# Mutating a helical minibinder against an AsnC-type protein

Target, an HTH asnC-type domain-containing protein: MKIDETDLSILDVLSKDSRLSLREIAKQVNLSPPSVAERVRKLESQGVIDKYTITVNREKLGLTLDCMIEVTIKNGEYDKFKRFVEKHPRAVFCYRVAGRACFFVKLSVTGLQEIEAFIDEVAQYAVACTHIIFSEVSLSTDMKQQFDISE

Starting binder, 93 residues: SDDERRKRAGRVLLAELRRRYAAAKRRLAALGVDTPFAQMAMGALDEFIAVRGRELADPDADVNDLERKLHQTEIMVTAFEEYVAGLERKQAQ

A model of the two together, with the target as the first chain:
């Protein structure tokens, strides 16, 4: 799989606004629109572009509180927790991890009561350590910097 | 200056948030609720409010950033008030 600097520039532009036309992308990366189209199709077929999706401002939908919960499973009931969280409407992500915790779960909720209910639901077989998310650190989206592994 | 006016408004807001939070804590104590979850929620609010106070006292603080953080703190105080109100409704039933 060979990805050149132009491909990374296209990925960078798309990562910031994937609704741009081929003409607009072409202008930003100094290519013709047919050349951009060809490269984008290749990136898609090779799976470098995995999917197109959106991010949702959950606060505008009433989900104004975020928390991160470290879950430690008692008595080996990992599958019970997995089935519970898979269906949970407030779960944003859940990772099985190695270390002190067994899982990291992010919830977006409408109130503290929902967080407490989550903890109570698993209390018989898991210990939950809850962190209220204060803010998010904004990260760079410069694809060329992120994937410059030459040297 | 505009930054000084906005900081004065921020100090007024923080003072109000402190009063609201203190009142909500007294309501919670009156219910006799002292669970690990309630302690975690109060610890988070104690920290949010303390940090805002230090930032408002810092002459180099970015006022736009500070206003955003005060809004986030207000959301959390409101959430705590609503949590306590929910517990009061349960106990009244």
């Amino acid at each position: 799989m060979k990805i050149d600097e132009t491909d990374l520039s296209i990925l960078d532009v798309l990562s910031k606004d994937s609704r741009l036309s081929l003409r607009e992308i072409a202008k930003q990366v100094n290519l013709s629109p047919p050349s951009v189209a060809e490269r984008v199709r290749k990136l898609e077929s090779q799976g470098v572009i995995d999917k197109y999706t959106i991010t949702v401002n959950r606060e505008k939908l009433g989900l104004t509180l975020d928390c991160m919960i470290e879950v430690t499973i008692k008595n080996g009931e990992y599958d019970k927790f997995k089935r519970f969280v898979e269906k949970h409407p407030r779960a944003v992500f859940c990772y099985r991890v190695a270390g002190r915790a067994c899982f990291f779960v992010k919830l977006s909720v409408t109130g503290l009561q929902e967080i407490e209910a989550f903890i109570d639901e698993v209390a018989q077989y898991a210990v939950a350590c809850t962190h209220i998310i204060f803010s998010e650190v904004s990260l760079s989206t410069d694809m060329k910097q992120q994937f410059d592994i030459s040297e | 200056s505009d930054d000084e006016r906005r900081k004065r408004a921020g100090r007024v807001l923080l003072a109000e948030l402190r009063r609201r939070y203190a009142a909500a804590k007294r309501r919670l104590a009156a219910l006799g609720v002292d669970t690990p979850f309630a302690q975690m929620a109060m610890g988070a609010l104690d920290e949010f409010i303390a940090v805002r106070g230090r930032e408002l006292a810092d002459p180099d603080a970015d006022v736009n950033d500070l206003e955003r953080k005060l809004h986030q703190t207000e959301i959390m105080v409101t959430a705590f008030e609503e949590y306590v109100a929910g517990l009061e409704r349960k106990q009244a039933q």

The target site comprises a helical patch (Leu112, Gln113, Ile115, Glu116, Ile119), strand residues (Thr64, Leu65, Thr130, Ile132), a loop (Phe134, Ser135) and Glu59 on another helix. The binder meets it with helices 2 and 3. All structures and effects here are computed, with outcomes judged at the modelled interface rather than measured. Each round mutates the template, the best binder so far.

## Helix 2 and the target's strands

Round 1 mutates glycine 53 to alanine, at a helix 2 position with no lasting target contact. The change is predicted to be neutral and is not kept. Ala53 makes no stable contact either, and any gain in helix stability goes unrewarded.

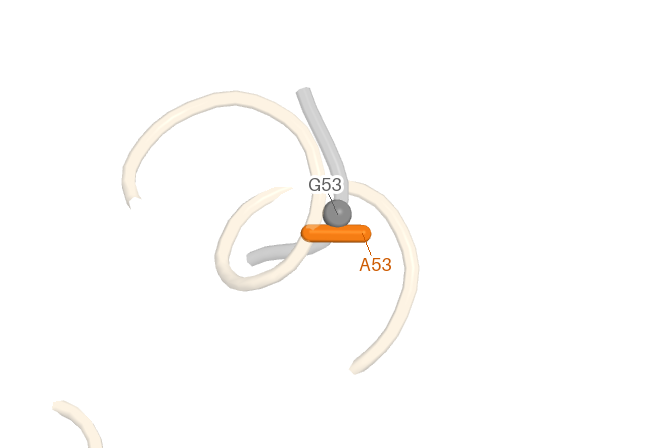
Glycine 53 to alanine, with old in gray and new in orange; target residues, blue in close-ups, are too distant to appear here. Each close-up shows one of several predicted models, with close polar atoms joined by dashes; the text follows the consensus of the predictions, so the two can differ.

Round 2 changes methionine 40 to isoleucine, where helix 2 rests against target Thr130 and Ile132. Predicted binding is much weaker, and the template stays. The variant cannot be placed reliably; perhaps a shorter, β-branched side chain cannot follow the strand as flexible methionine does.

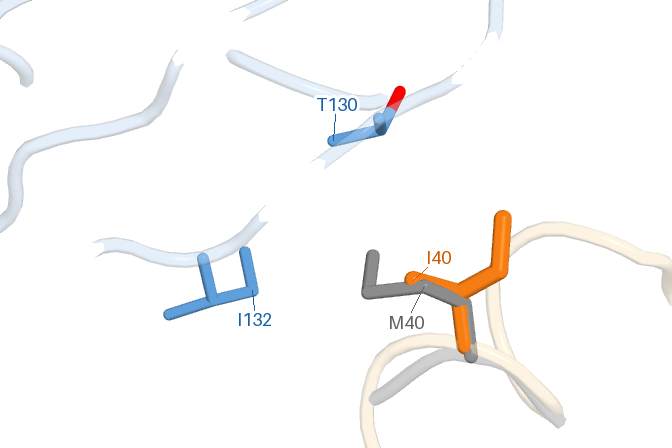
Methionine 40 to isoleucine, beside target Thr130 and Ile132.

## Along helix 3

Round 3 combines glutamine 72 to leucine, isoleucine 75 to serine and tyrosine 83 to leucine. Binder Gln72 grazes target Phe134 and Ser135, and Ile75 brushes target Glu59, Thr64 and Leu65. Tyr83 lies against target Leu112, Gln113 and Glu116, hydrogen-bonding to the last. The calculation strongly disfavors the set, which is dropped. No dependable binding mode emerges. Losing the tyrosine's ring and hydrogen bond is a plausible cause, though no mutation is isolated.

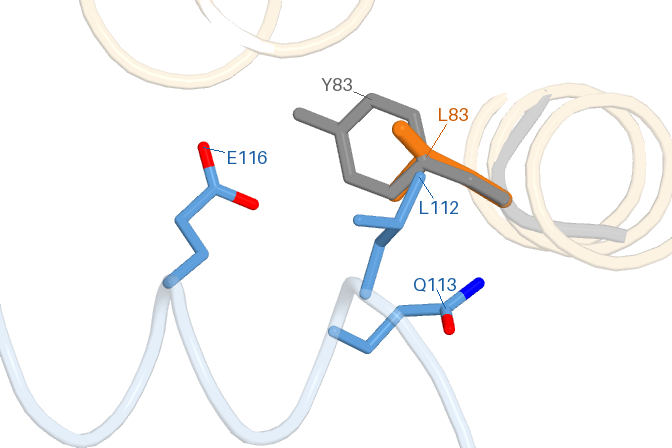
Tyrosine 83 to leucine, overlaid on the earlier pose, with target Leu112, Gln113 and Glu116.

Round 4 mutates glutamine 72 to arginine, again replacing the side chain that skims the target loop. This is expected to help, and the variant becomes the template. Arg72 forms a salt bridge with target Glu59 and a hydrogen bond to the backbone of target Thr64. Its length and positive charge probably turn a marginal position into a polar anchor.

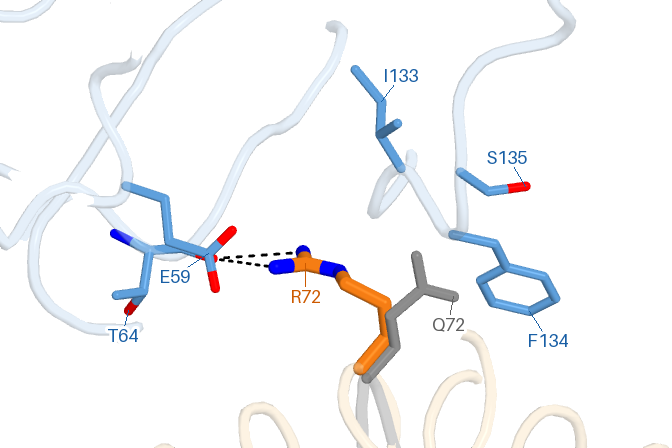
Glutamine 72 to arginine, among target Glu59, Thr64, Phe134 and Ser135.

## Around target Phe134 and Glu59

Round 5 brings alanine 41 to leucine and phenylalanine 48 to valine on helix 2, plus histidine 71 to tyrosine on helix 3. Ala41 just reaches target Leu112, Phe48 sits against target Phe134, and His71 grazes target Glu59. Predicted binding is about the same, so none is kept. Leu41 meets target Leu112 and Ile132, Val48 retains the loop contact, and Tyr71 hydrogen-bonds to target Glu59. Binder Ala79 gains contact with target Leu112 while binder Phe80 loses it, so gains and losses may cancel.

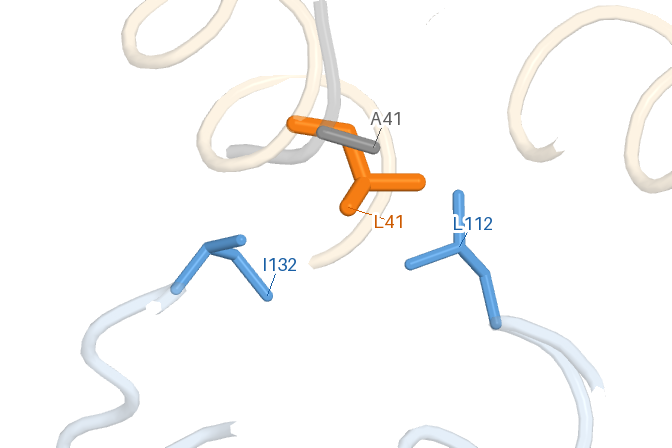
Alanine 41 to leucine, with target Leu112 and Ile132.

Round 6 changes phenylalanine 48 to methionine, opposite target Phe134. The calculation is indifferent, and the template is unchanged. Met48 keeps that contact, binder His71 gains a hydrogen bond to target Glu59, and binder Met76 reaches target Leu112. An aromatic ring seems dispensable here.

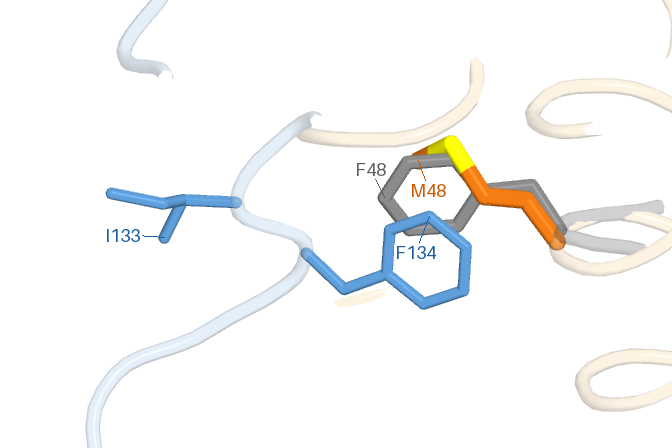
Phenylalanine 48 to methionine, near target Ile133 and Phe134.

Round 7 mutates arginine 72 to glutamate, at the link to target Glu59 and Thr64. The mutation is predicted to be highly deleterious and is discarded. Glu72 lies against target Phe134, with both polar interactions gone. A carboxylate cannot donate the hydrogen bond and is likely repelled by target Glu59.

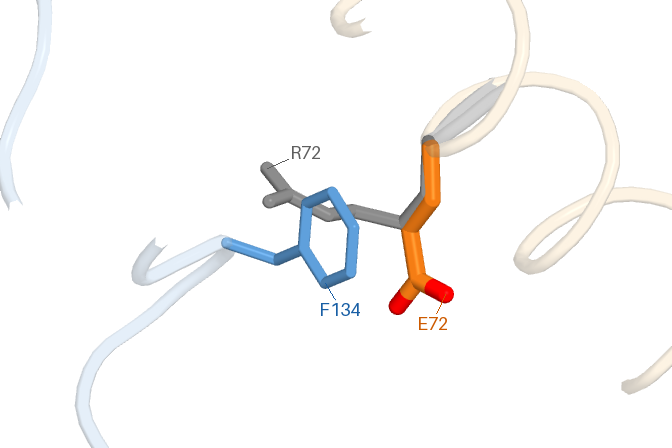
Arginine 72 to glutamate, the old binder overlaid on the new pose, with target Phe134.

Round 8 changes glutamate 47 to lysine, at a helix 2 position without persistent target contact. This is expected to hurt badly, so Glu47 stays. The binder's placement becomes uncertain. Contacts do not explain this, though the charge reversal might disturb the binder's own electrostatics.

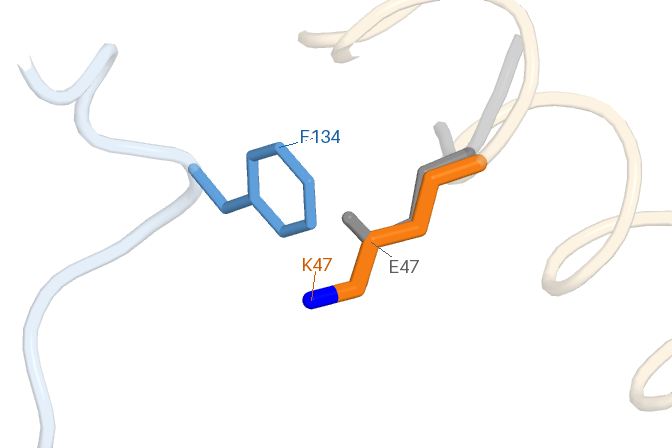
Glutamate 47 to lysine, overlaid on the earlier pose, with target Phe134.

Round 9 combines arginine 18 to lysine on helix 1 with phenylalanine 48 to methionine and arginine 52 to methionine on helix 2. In this template Phe48 contacts target Phe134, and neither arginine steadily engages the target. Predicted binding is much stronger, and all three enter the template.

Met48 and Met52 both settle against target Phe134, joined by binder Val51, while Lys18 stays off the interface. Binder Ala41 and Lys69 gain contact with target Leu112 and Ser135, respectively, and binder Ala79 leaves target Leu65. A nonpolar cluster around the target's ring is the likely benefit. Met48 alone is neutral in round 6, which suggests a role for Met52 or the combination without establishing either.

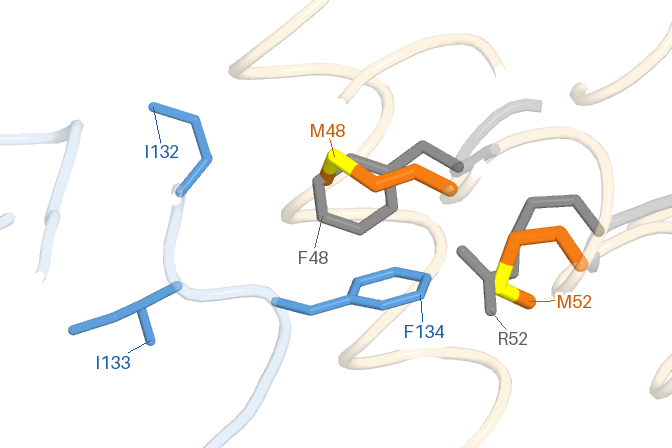
Phenylalanine 48 and arginine 52, each to methionine, with target Ile132, Ile133 and Phe134.

## The target's helical patch

Round 10 mutates phenylalanine 37 to alanine on helix 2, where the ring nestles among target Leu112, Ile115, Glu116 and Ile119. The change is heavily disfavored by the calculation and is not kept. No reliable complex results, probably because a methyl group leaves this largely nonpolar patch uncovered.

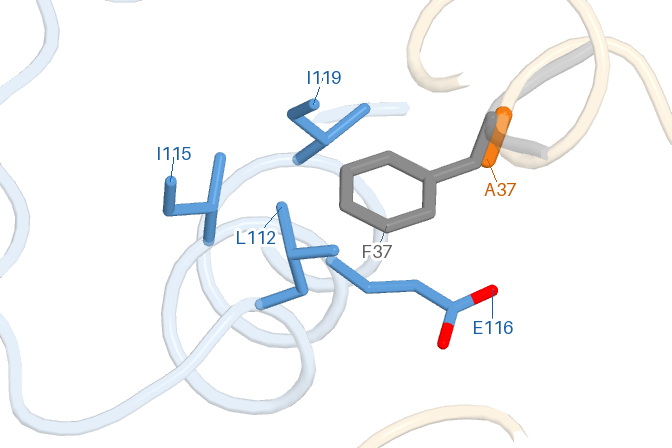
Phenylalanine 37 to alanine, overlaid on the earlier pose, with target Leu112, Ile115, Glu116 and Ile119.

Round 11 joins phenylalanine 37 to serine with isoleucine 75 to leucine and tyrosine 83 to phenylalanine. Both original rings contact the helical patch, and Ile75 now leans on target Thr64. Predicted binding is far weaker, and the template stands. The binding mode is unresolved. Round 10 suggests that losing the Phe37 ring could suffice, but removing the Tyr83 hydroxyl or reshaping position 75 may contribute.

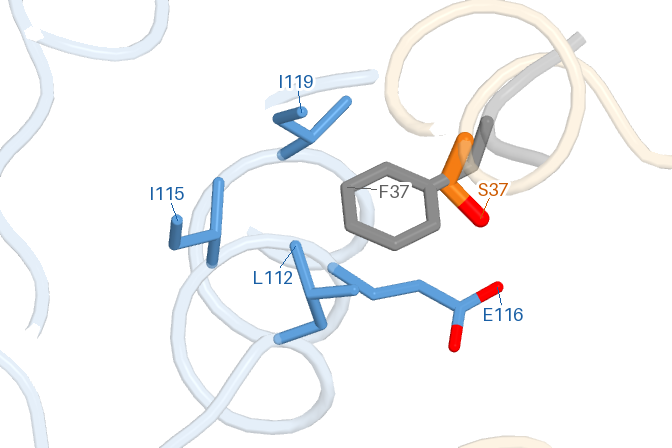
Phenylalanine 37 to serine, superposed on the earlier pose, beside target Leu112, Ile115, Glu116 and Ile119.

Round 12 introduces phenylalanine 37 to histidine, methionine 52 to tryptophan and threonine 73 to tyrosine. Phe37 covers the helical patch, Met52 contacts target Phe134, and Thr73 on helix 3 brushes that same ring. The trio is expected to hurt greatly and is dropped. The complex is poorly defined. Histidine may be too polar for the patch, or the larger aromatics may crowd the loop.

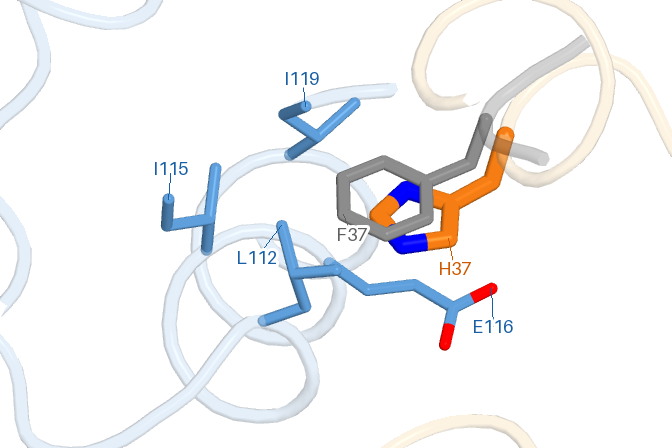
Phenylalanine 37 to histidine, overlaid on the earlier pose, facing target Leu112, Ile115, Glu116 and Ile119.

## The rim and center of the interface

Round 13 changes leucine 66 to alanine, at a helix 3 position that does not consistently meet the target. It is predicted to be neutral, and Leu66 is retained. Ala66 also stays clear, which probably explains the lack of effect.

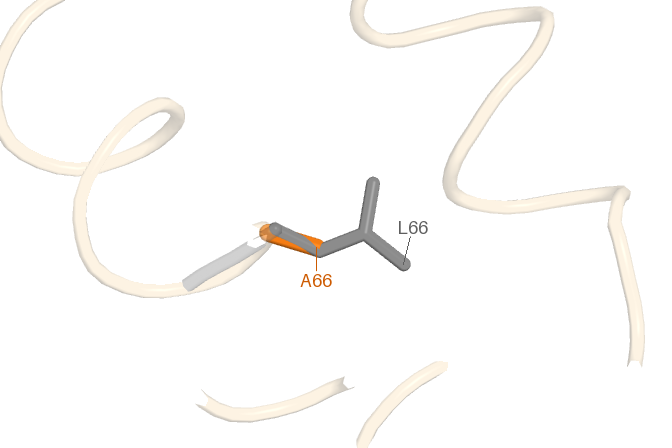
Leucine 66 to alanine, with no target residue near enough to draw.

Round 14 mutates methionine 76 to glutamate, where helix 3 presses against target Leu112 and Ile132. The calculation strongly disfavors it, so Met76 stays. Glu76 only skims target Leu65, Ile132 and Ile133. Binder Ala41 and Ala79 lose target Leu112, and binder His71 no longer rests against target Glu59. The cost of burying a charge among hydrophobic residues likely loosens the interface.

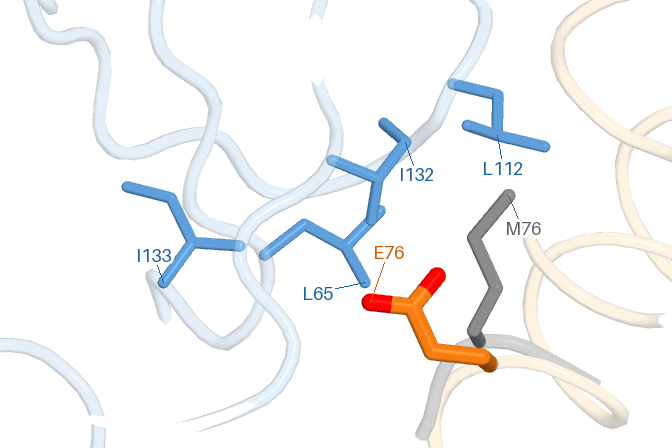
Methionine 76 to glutamate, with target Leu65, Leu112, Ile132 and Ile133.

Round 15 combines phenylalanine 37 to tyrosine, alanine 41 to glutamine and lysine 69 to leucine. Phe37 occupies the helical patch, Ala41 touches target Leu112, and Lys69 on helix 3 lies along target Phe134 and Ser135. The set is predicted to be severely deleterious and is discarded. No trustworthy placement is found. New polar groups near target Leu112 may be responsible, but the effects cannot be separated.

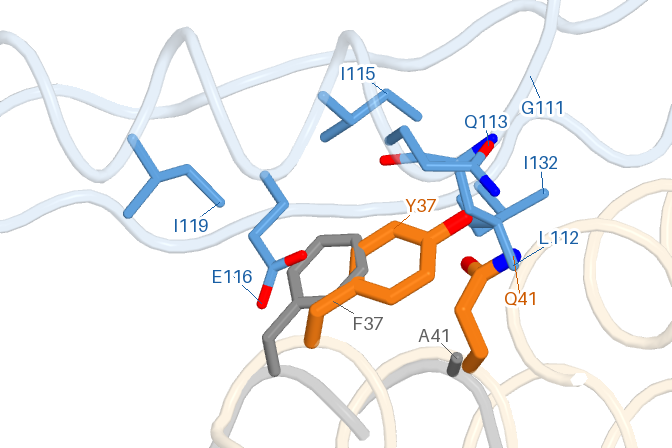
Phenylalanine 37 to tyrosine and alanine 41 to glutamine, overlaid on the earlier pose, with target residues including Leu112, Ile115, Ile119 and Ile132.

## The whole interface

The best design is the round 9 template, carrying Lys18, Met48, Met52 and Arg72. Its interface is modelled with confidence, and its predicted binding is much stronger than at the start.

Final binder: SDDERRKRAGRVLLAELKRRYAAAKRRLAALGVDTPFAQMAMGALDEMIAVMGRELADPDADVNDLERKLHRTEIMVTAFEEYVAGLERKQAQ

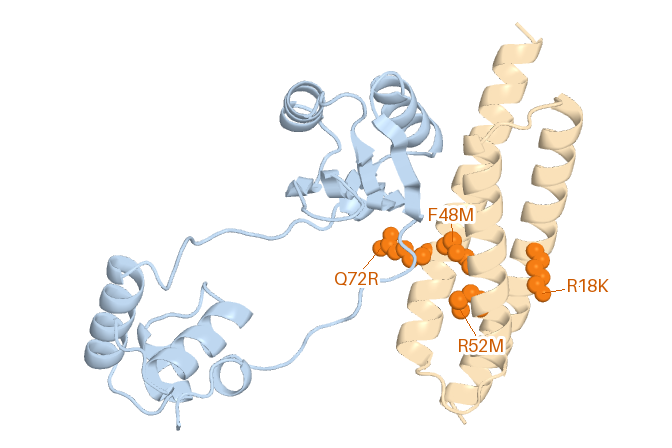
The final complex, with the target pale blue, the binder pale orange and side chains that differ from the start as orange spheres.

The predictions favor a hydrophobic center with matched polar contacts at its edges. Binder Phe37 and Tyr83 cover the target's helical patch, with the tyrosine hydrogen-bonding to target Glu116. Flexible, nonpolar Met40 and Met76 cover target Ile132. Nonpolar side chains at binder positions 48, 51 and 52 surround target Phe134, and a long, positive Arg72 pairs with target Glu59.

The calculations disfavor shrinking binder Phe37, placing isoleucine at 40, putting glutamate at 72 or 76, and reversing the charge at 47. More polar replacements at 37 also fare poorly, though they appear only in combinations. Alanine at the noncontacting positions 53 and 66 offers no predicted gain.